User: Which surface of the target does this minibinder cover? The target is an Hsp20/alpha crystallin family protein from a Chloroflexota bacterium.

Target: MLLRSNRLFSFTQYVAWQPPTDVYETEDGLVVQVEIAGMRDGDLQVSLEDRLLVISGVRDDPAAERRAYHQMEIRSGEFRIELEIPIPVDARGIEAQYEDGFLRVILKRPVVVRVALSESE

Starting binder: GKKLSEEERKERLREIRKDILKALAIALDIAETSKNPEEVLKRVEEKEKEYRDNQNYQQGFKQAKIWLNILKDFEYLKKEFKEMFERLKKRVQ

Co-folded model of the target and the binder:
């Protein structure tokens, strides 16, 4: 009993899908921009621990009672993006904005405060 | 479908991170054996094709390409690839 390529999907172990995501620089740091339409403000979770940015949530299928899809490309269910940020960022300066179906996570570089230790000499 | 328990989600995430770590190890080796960032990008894209059916490897290669595009100093880029690999390795245990 050999099956065609459809069996290859049973080898993938998805816990969550991954929305399209762009990362771009600004003068103050990085912006992570996620295309994730159909979300309410409280349905998105964003956290930064050290340099690991995690963006997650659940996008419901608005046609949950429809059962005869003839083409199904719009992803629904749990989503998760894990991204290791390649530059130092201020974990307390993380900001998230959701507008027009895009989530923008703003990561600012740390403010460096120098202490002049030689003053006592 | 069926929702995973929190414990099952954590175990699945650990397995995903192991695959990402393997893809990043490949990218690190590519970075260490390439002459410039353009060669790194080309070789990573070739690996993406080889592993196109493994979504977790794709995520690792995407991470590497994001870093390649952001980090302009090639020696610093190689150092950061190694540091990212070590951080993720700690998370996997």

Expert: It covers a set of strands and their neighbouring loops. Binder helix 1 lies by the target's V15, E78, R80 and E82. Helix 3 reaches the target's hydrophobic V23, L30 and P86, and helix 4 faces its R51, L52 and E84. All structures and effects on binding here are computed, not measured.

User: What does K2R+I20V do to the binder?

Expert: This mutant is predicted to strengthen binding. Neither loop position 2 nor position 20 in helix 1 keeps a lasting hold on the target, before or after, so contacts leave the gain unexplained. Both changes enter the working design.

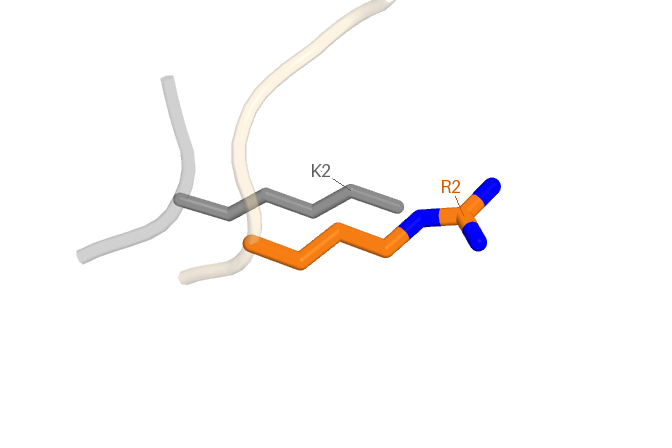
K2R, with the old binder overlaid on the new pose and no target residue near enough to draw; close-ups show old side chains in gray, new ones in orange and target residues in blue. In every panel, a dashed line is a polar contact in that particular model; the text goes by what most predictions agree on, which may be fewer bonds.

User: And Q55V+M84K?

Expert: Affinity is expected to fall sharply, and the mutant cannot be placed reliably. In helix 3, Q55 only grazes the target's R75, while M84 in helix 4 rests against its E84 and P86. Lysine may suit that partly nonpolar spot poorly, though either change could be responsible.

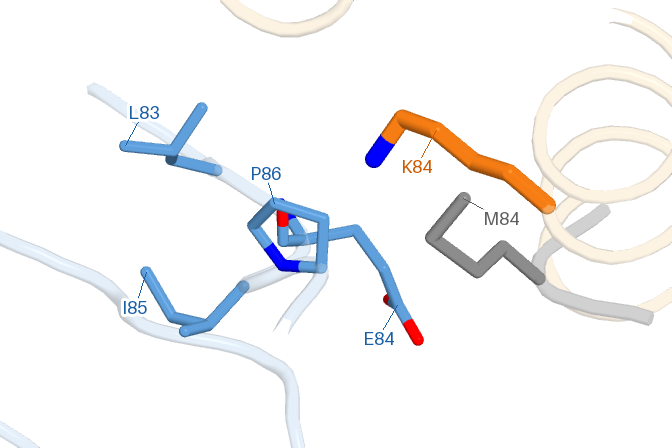
M84K beside target L83, E84, I85 and P86.

User: What about Q59F+R87E?

Expert: The pair is predicted to destabilize the complex greatly, leaving its arrangement uncertain. Q59 in helix 3 hydrogen-bonds to the target's Q18, which a phenylalanine side chain cannot do. R87 in helix 4 forms a salt bridge with the target's E84, which glutamate would probably repel.

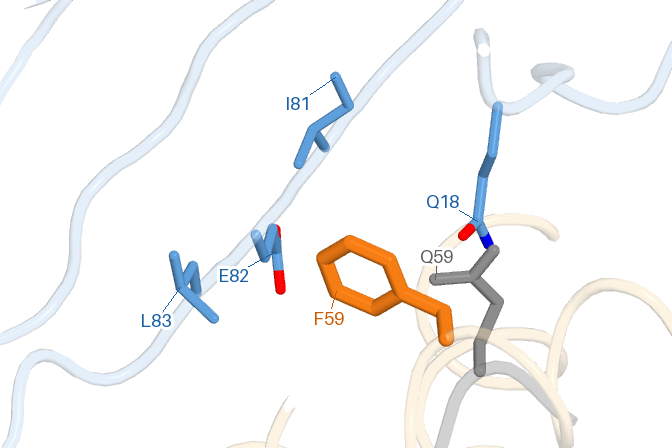
Q59F near target Q18, I81, E82 and L83.

User: How does D53V+M84R fare?

Expert: It is far less likely to bind, by the model, and has no dependable pose. Loop residue D53 merely brushes the target's R4. This mutant again puts a positive charge in place of M84, suggesting that the target's P86 prefers a nonpolar neighbour, but neither change is tested alone.

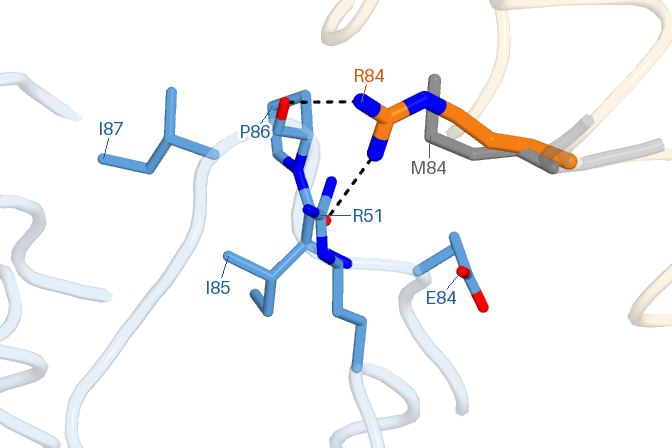
M84R with target R51, E84, I85, P86 and I87.

User: What happens with L13F+I16L in helix 1?

Expert: Binding is predicted to weaken, and the docking becomes doubtful. L13 lies against the target's V15 and R80, while I16 just reaches its A16 and Q18. Both replacements stay hydrophobic, so altered shape is a possible cause.

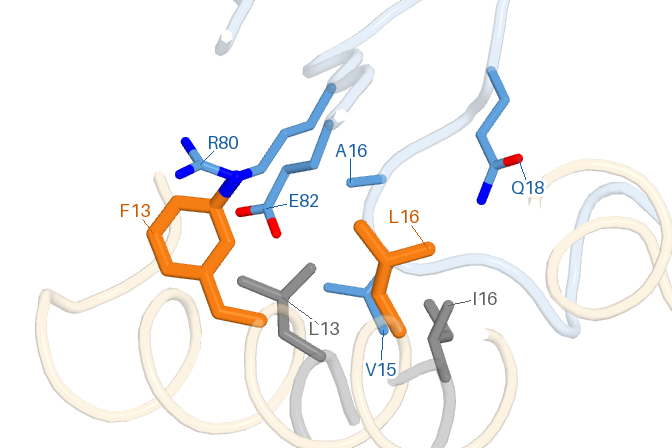
L13F+I16L near target V15, A16, Q18, R80 and E82.

User: And R87H by itself?

Expert: It is expected to reduce affinity, with no trustworthy pose. Arginine pairs with the target's E84, despite sitting near its positive R51. Shorter and mostly neutral, histidine probably cannot replace that salt bridge, a reading that also fits the mutant containing R87E.

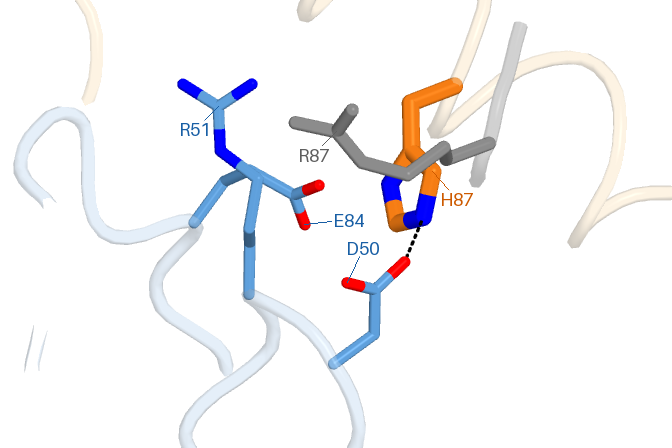
R87H beside target D50, R51 and E84.

User: What does Q55K+L88H do?

Expert: This pair is predicted to stabilize the complex greatly, and it joins the working design. Q55 and helix 4's L88 only skim the target's R75 and E84, respectively, and neither replacement makes a persistent contact.

Instead, the binder shifts. Its W67 now meets the target's I85, and its I70 reaches E25. Its Q59 gives up close packing with the target's Q18 but gains a hydrogen bond to the E82 backbone. The benefit may come from this reseating of helix 3, and cannot be assigned to either change alone.

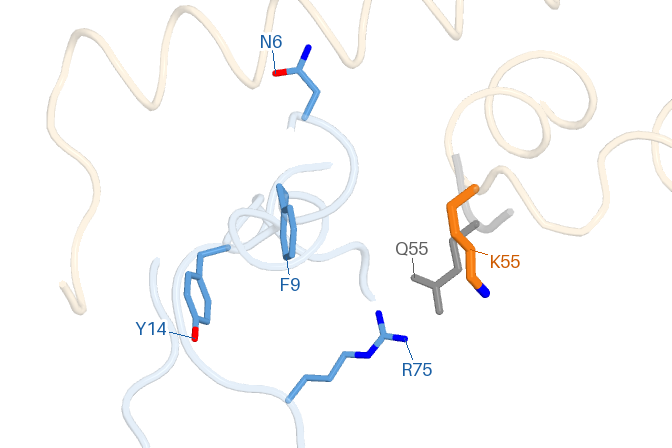
Q55K with target N6, F9, Y14 and R75.

User: What about R12Q?

Expert: Predicted affinity is essentially unchanged. R12 in helix 1 has only light contact with the target's Y14 and V15. Glutamine hydrogen-bonds to the Y14 backbone and leans on V15, but brings no net benefit, so the working design keeps arginine.

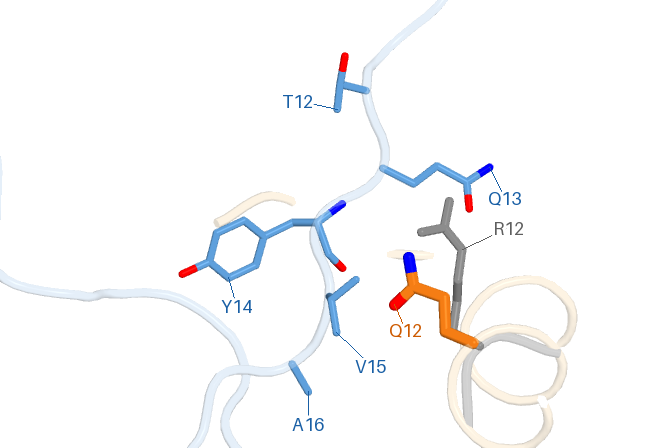
R12Q beside target T12, Q13, Y14, V15 and A16.

User: How about R9K+E80N?

Expert: A large loss of affinity is expected. Two salt bridges disappear: helix 1's R9 with the target's E78, and helix 4's E80 with its R51. Lysine keeps the charge without keeping the contact, and neutral asparagine only grazes the target's R51 and P86. Helix 3 also loses its contacts with the target's I85 and E25. New contacts, including a bridge from binder R87 to target D50, apparently do not compensate.

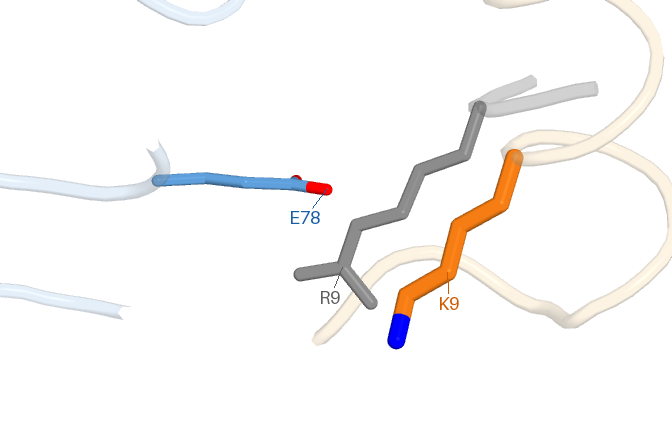
R9K and target E78.

User: And R12P+L13F?

Expert: The model makes this mutant much less likely to bind. P12 sits against the target's Y14 and V15, and F13 adds E82 to leucine's contact with target R80. However, the pose moves and binder R9 loses its bridge to target E78. Proline lacks the backbone hydrogen that a helix uses for bonding, so it may distort helix 1.

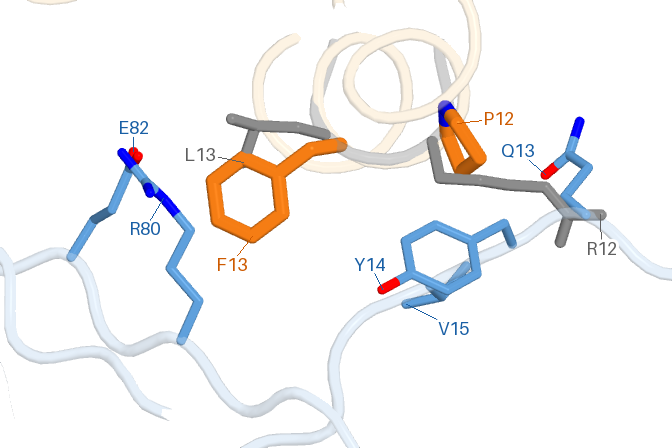
R12P+L13F near target Q13, Y14, V15, R80 and E82, with the old binder overlaid on the new pose.

User: What comes of L71I+R91Q?

Expert: It is predicted to weaken binding severely, and its placement is unreliable. Loop residue L71 touches the target's P86. R91 in helix 4 does three jobs on the target: it hydrogen-bonds to the D50 backbone, lies along L52 and forms a salt bridge with E84. Glutamine lacks that reach and charge, though isoleucine's different branching could also matter.

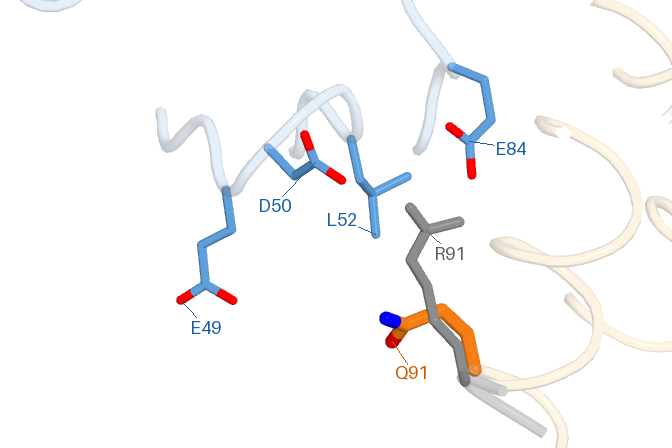
R91Q with target E49, D50, L52 and E84.

User: What about R12Y+R17H?

Expert: Together they are predicted to destabilize the complex. Y12 settles against the target's V15, and the pose shifts. In helix 1, R17 forms a salt bridge with the target's E82, whereas histidine offers a hydrogen bond and close contact. Losing the charge pair may outweigh any relief from repulsion by the target's R80.

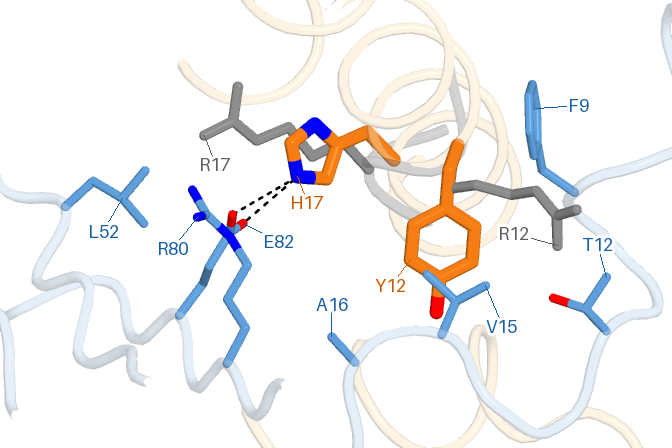
R12Y+R17H near target F9, T12, V15, A16, L52, R80 and E82.

User: And Q59K+R91F?

Expert: This mutant is expected to reduce affinity substantially. K59 still touches the target's Q18, but glutamine's hydrogen bonds to Q18 and the E82 backbone are gone. F91 keeps only the contact with target L52. The binder also shifts, pulling its L71 off the target's P86. Lost polar bonds at both positions plausibly contribute.

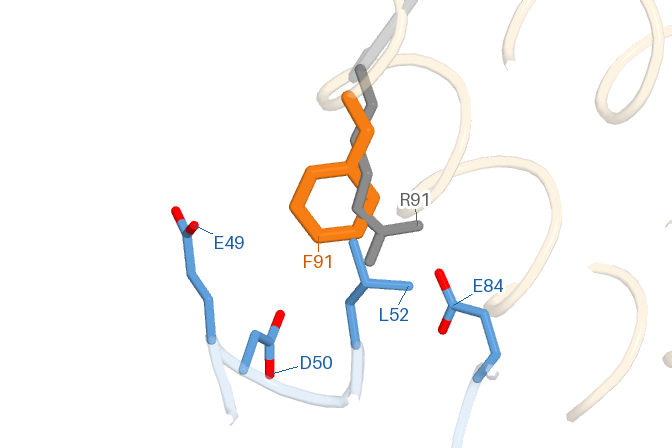
R91F beside target E49, D50, L52 and E84.

User: How does R9E+R91L compare with the working design?

Expert: It is less likely to bind, by the model. E9 puts a negative charge next to the target's E78, replacing attraction with likely repulsion. L91 retains the contact with target L52, but has no means of bonding to D50 or E84.

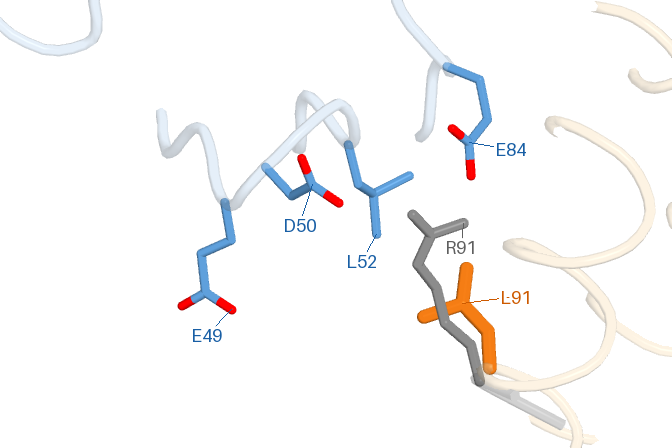
R91L with target E49, D50, L52 and E84.

User: Does I66V make a difference?

Expert: It is predicted to weaken binding. Both side chains meet the target's V23 from helix 3, but valine is one carbon smaller, and binder Q63 loses its packing against target E84. Isoleucine probably fills this hydrophobic spot more snugly.

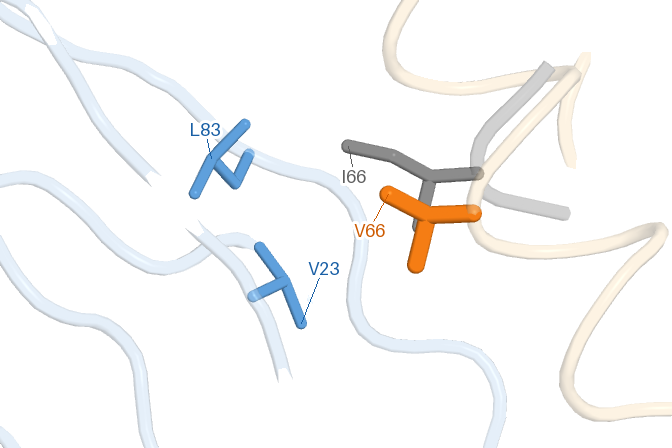
I66V near target V23 and L83.

User: What about W67Y?

Expert: This change is expected to enhance affinity and becomes part of the working design. Like tryptophan, tyrosine lies across the target's E84, I85 and P86 from helix 3, but its hydrogen bond goes to the backbone of I85 instead of E84. Binder R87 also gains contact with target D50. The smaller ring and its hydroxyl may fit this stretch of backbone better.

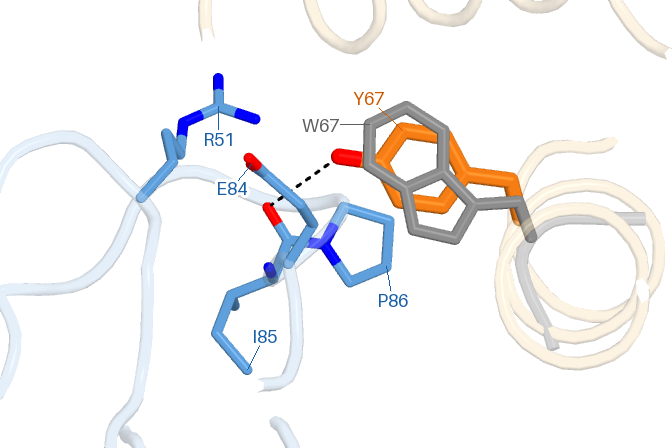
W67Y beside target R51, E84, I85 and P86.

User: And L13R+R91W?

Expert: The complex is predicted to be strongly destabilized. R13 keeps leucine's contact with the target's R80, but brings two positive charges together. W91 covers the target's L52 and E84 without arginine's salt bridge or backbone hydrogen bond. Elsewhere, binder I66 gains target P86, and binder R87 trades packing against D50 for E84. The extra contact seems a poor exchange for well-matched charges.

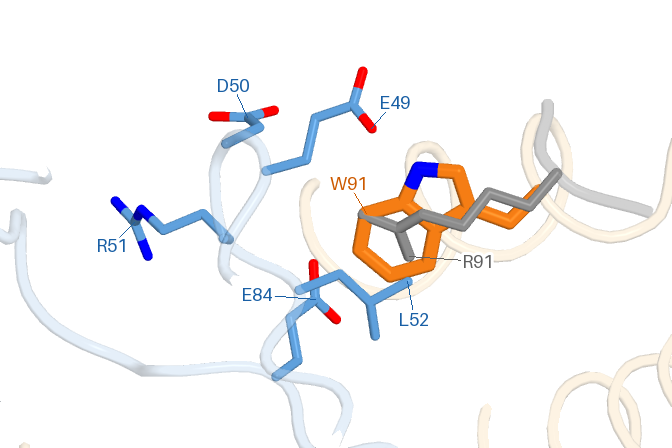
R91W with target E49, D50, R51, L52 and E84.

User: What does R12A+L13F do?

Expert: It leaves predicted binding about level, so the working design stands. R12 now hydrogen-bonds to the target's Y14 backbone; alanine loses that bond but touches F11 and V15. F13 spreads over the target's V15, A16 and R80, while binder Y67 loses its hydrogen bond to I85. Gains and losses may cancel. Since F13 is tolerated here, its earlier partners, I16L and R12P, become the likelier causes of those setbacks.

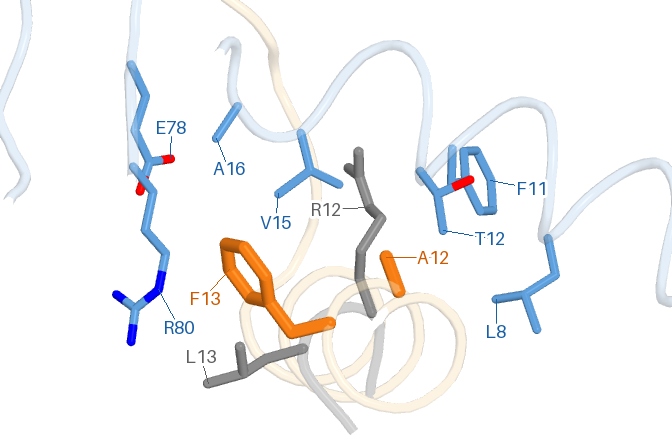
R12A+L13F near target L8, F11, T12, V15, A16, E78 and R80.

User: How about L71D+R91H?

Expert: By the model, it is far less likely to bind, with no clear pose. Aspartate would put a charge where L71 meets the target's nonpolar P86. Histidine is probably unable to reproduce R91's bonds to target D50 and E84. Either could account for the loss.

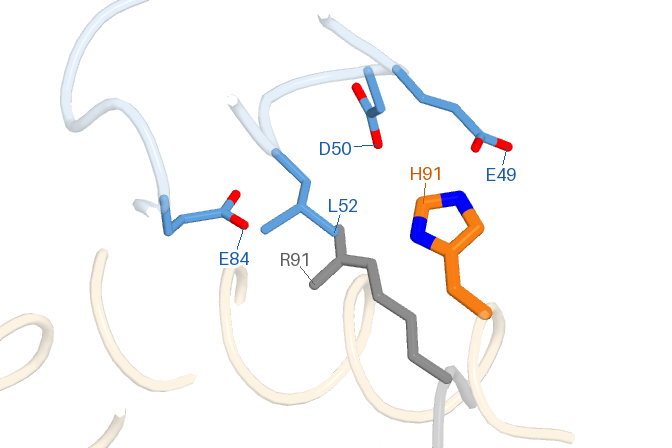
R91H beside target E49, D50, L52 and E84.

User: Which design comes out best overall?

Expert: The working design with K2R+I20V+Q55K+L88H+W67Y. It is predicted to bind much more strongly than the starting binder, and its interface is modelled with confidence.

Final binder: GRKLSEEERKERLREIRKDVLKALAIALDIAETSKNPEEVLKRVEEKEKEYRDNKNYQQGFKQAKIYLNILKDFEYLKKEFKEMFERHKKRVQ

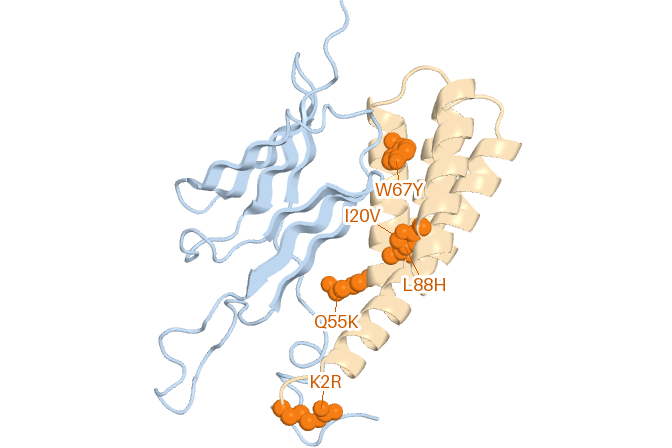
The whole final complex, with the target in pale blue, the binder in pale orange and side chains that differ from the start as orange spheres.

User: So what does this target want from a binder?

Expert: The predictions favor a hydrophobic centre bordered by matched charges. In the centre, binder I66, I70, L71 and M84 cover the area around the target's V23, L30, E84 and P86. Isoleucine is preferred to valine at 66, and tyrosine to tryptophan at 67, while binder Q63 hydrogen-bonds to the target's E84 backbone.

Around this, the favored design has arginines at 9 and 17 for the target's E78 and E82, glutamate at 80 for its R51, and arginines at 87 and 91 for its E84. Every mutant replacing R91 fares worse, though each carries a second change. Position 12 is more forgiving, and the K55 and H88 pair seems to help indirectly, through how the binder sits.

The predictions argue against giving up those salt bridges and, more tentatively because the changes come in pairs, against proline within helix 1, positive charge at 13 or 84, and aspartate at 71.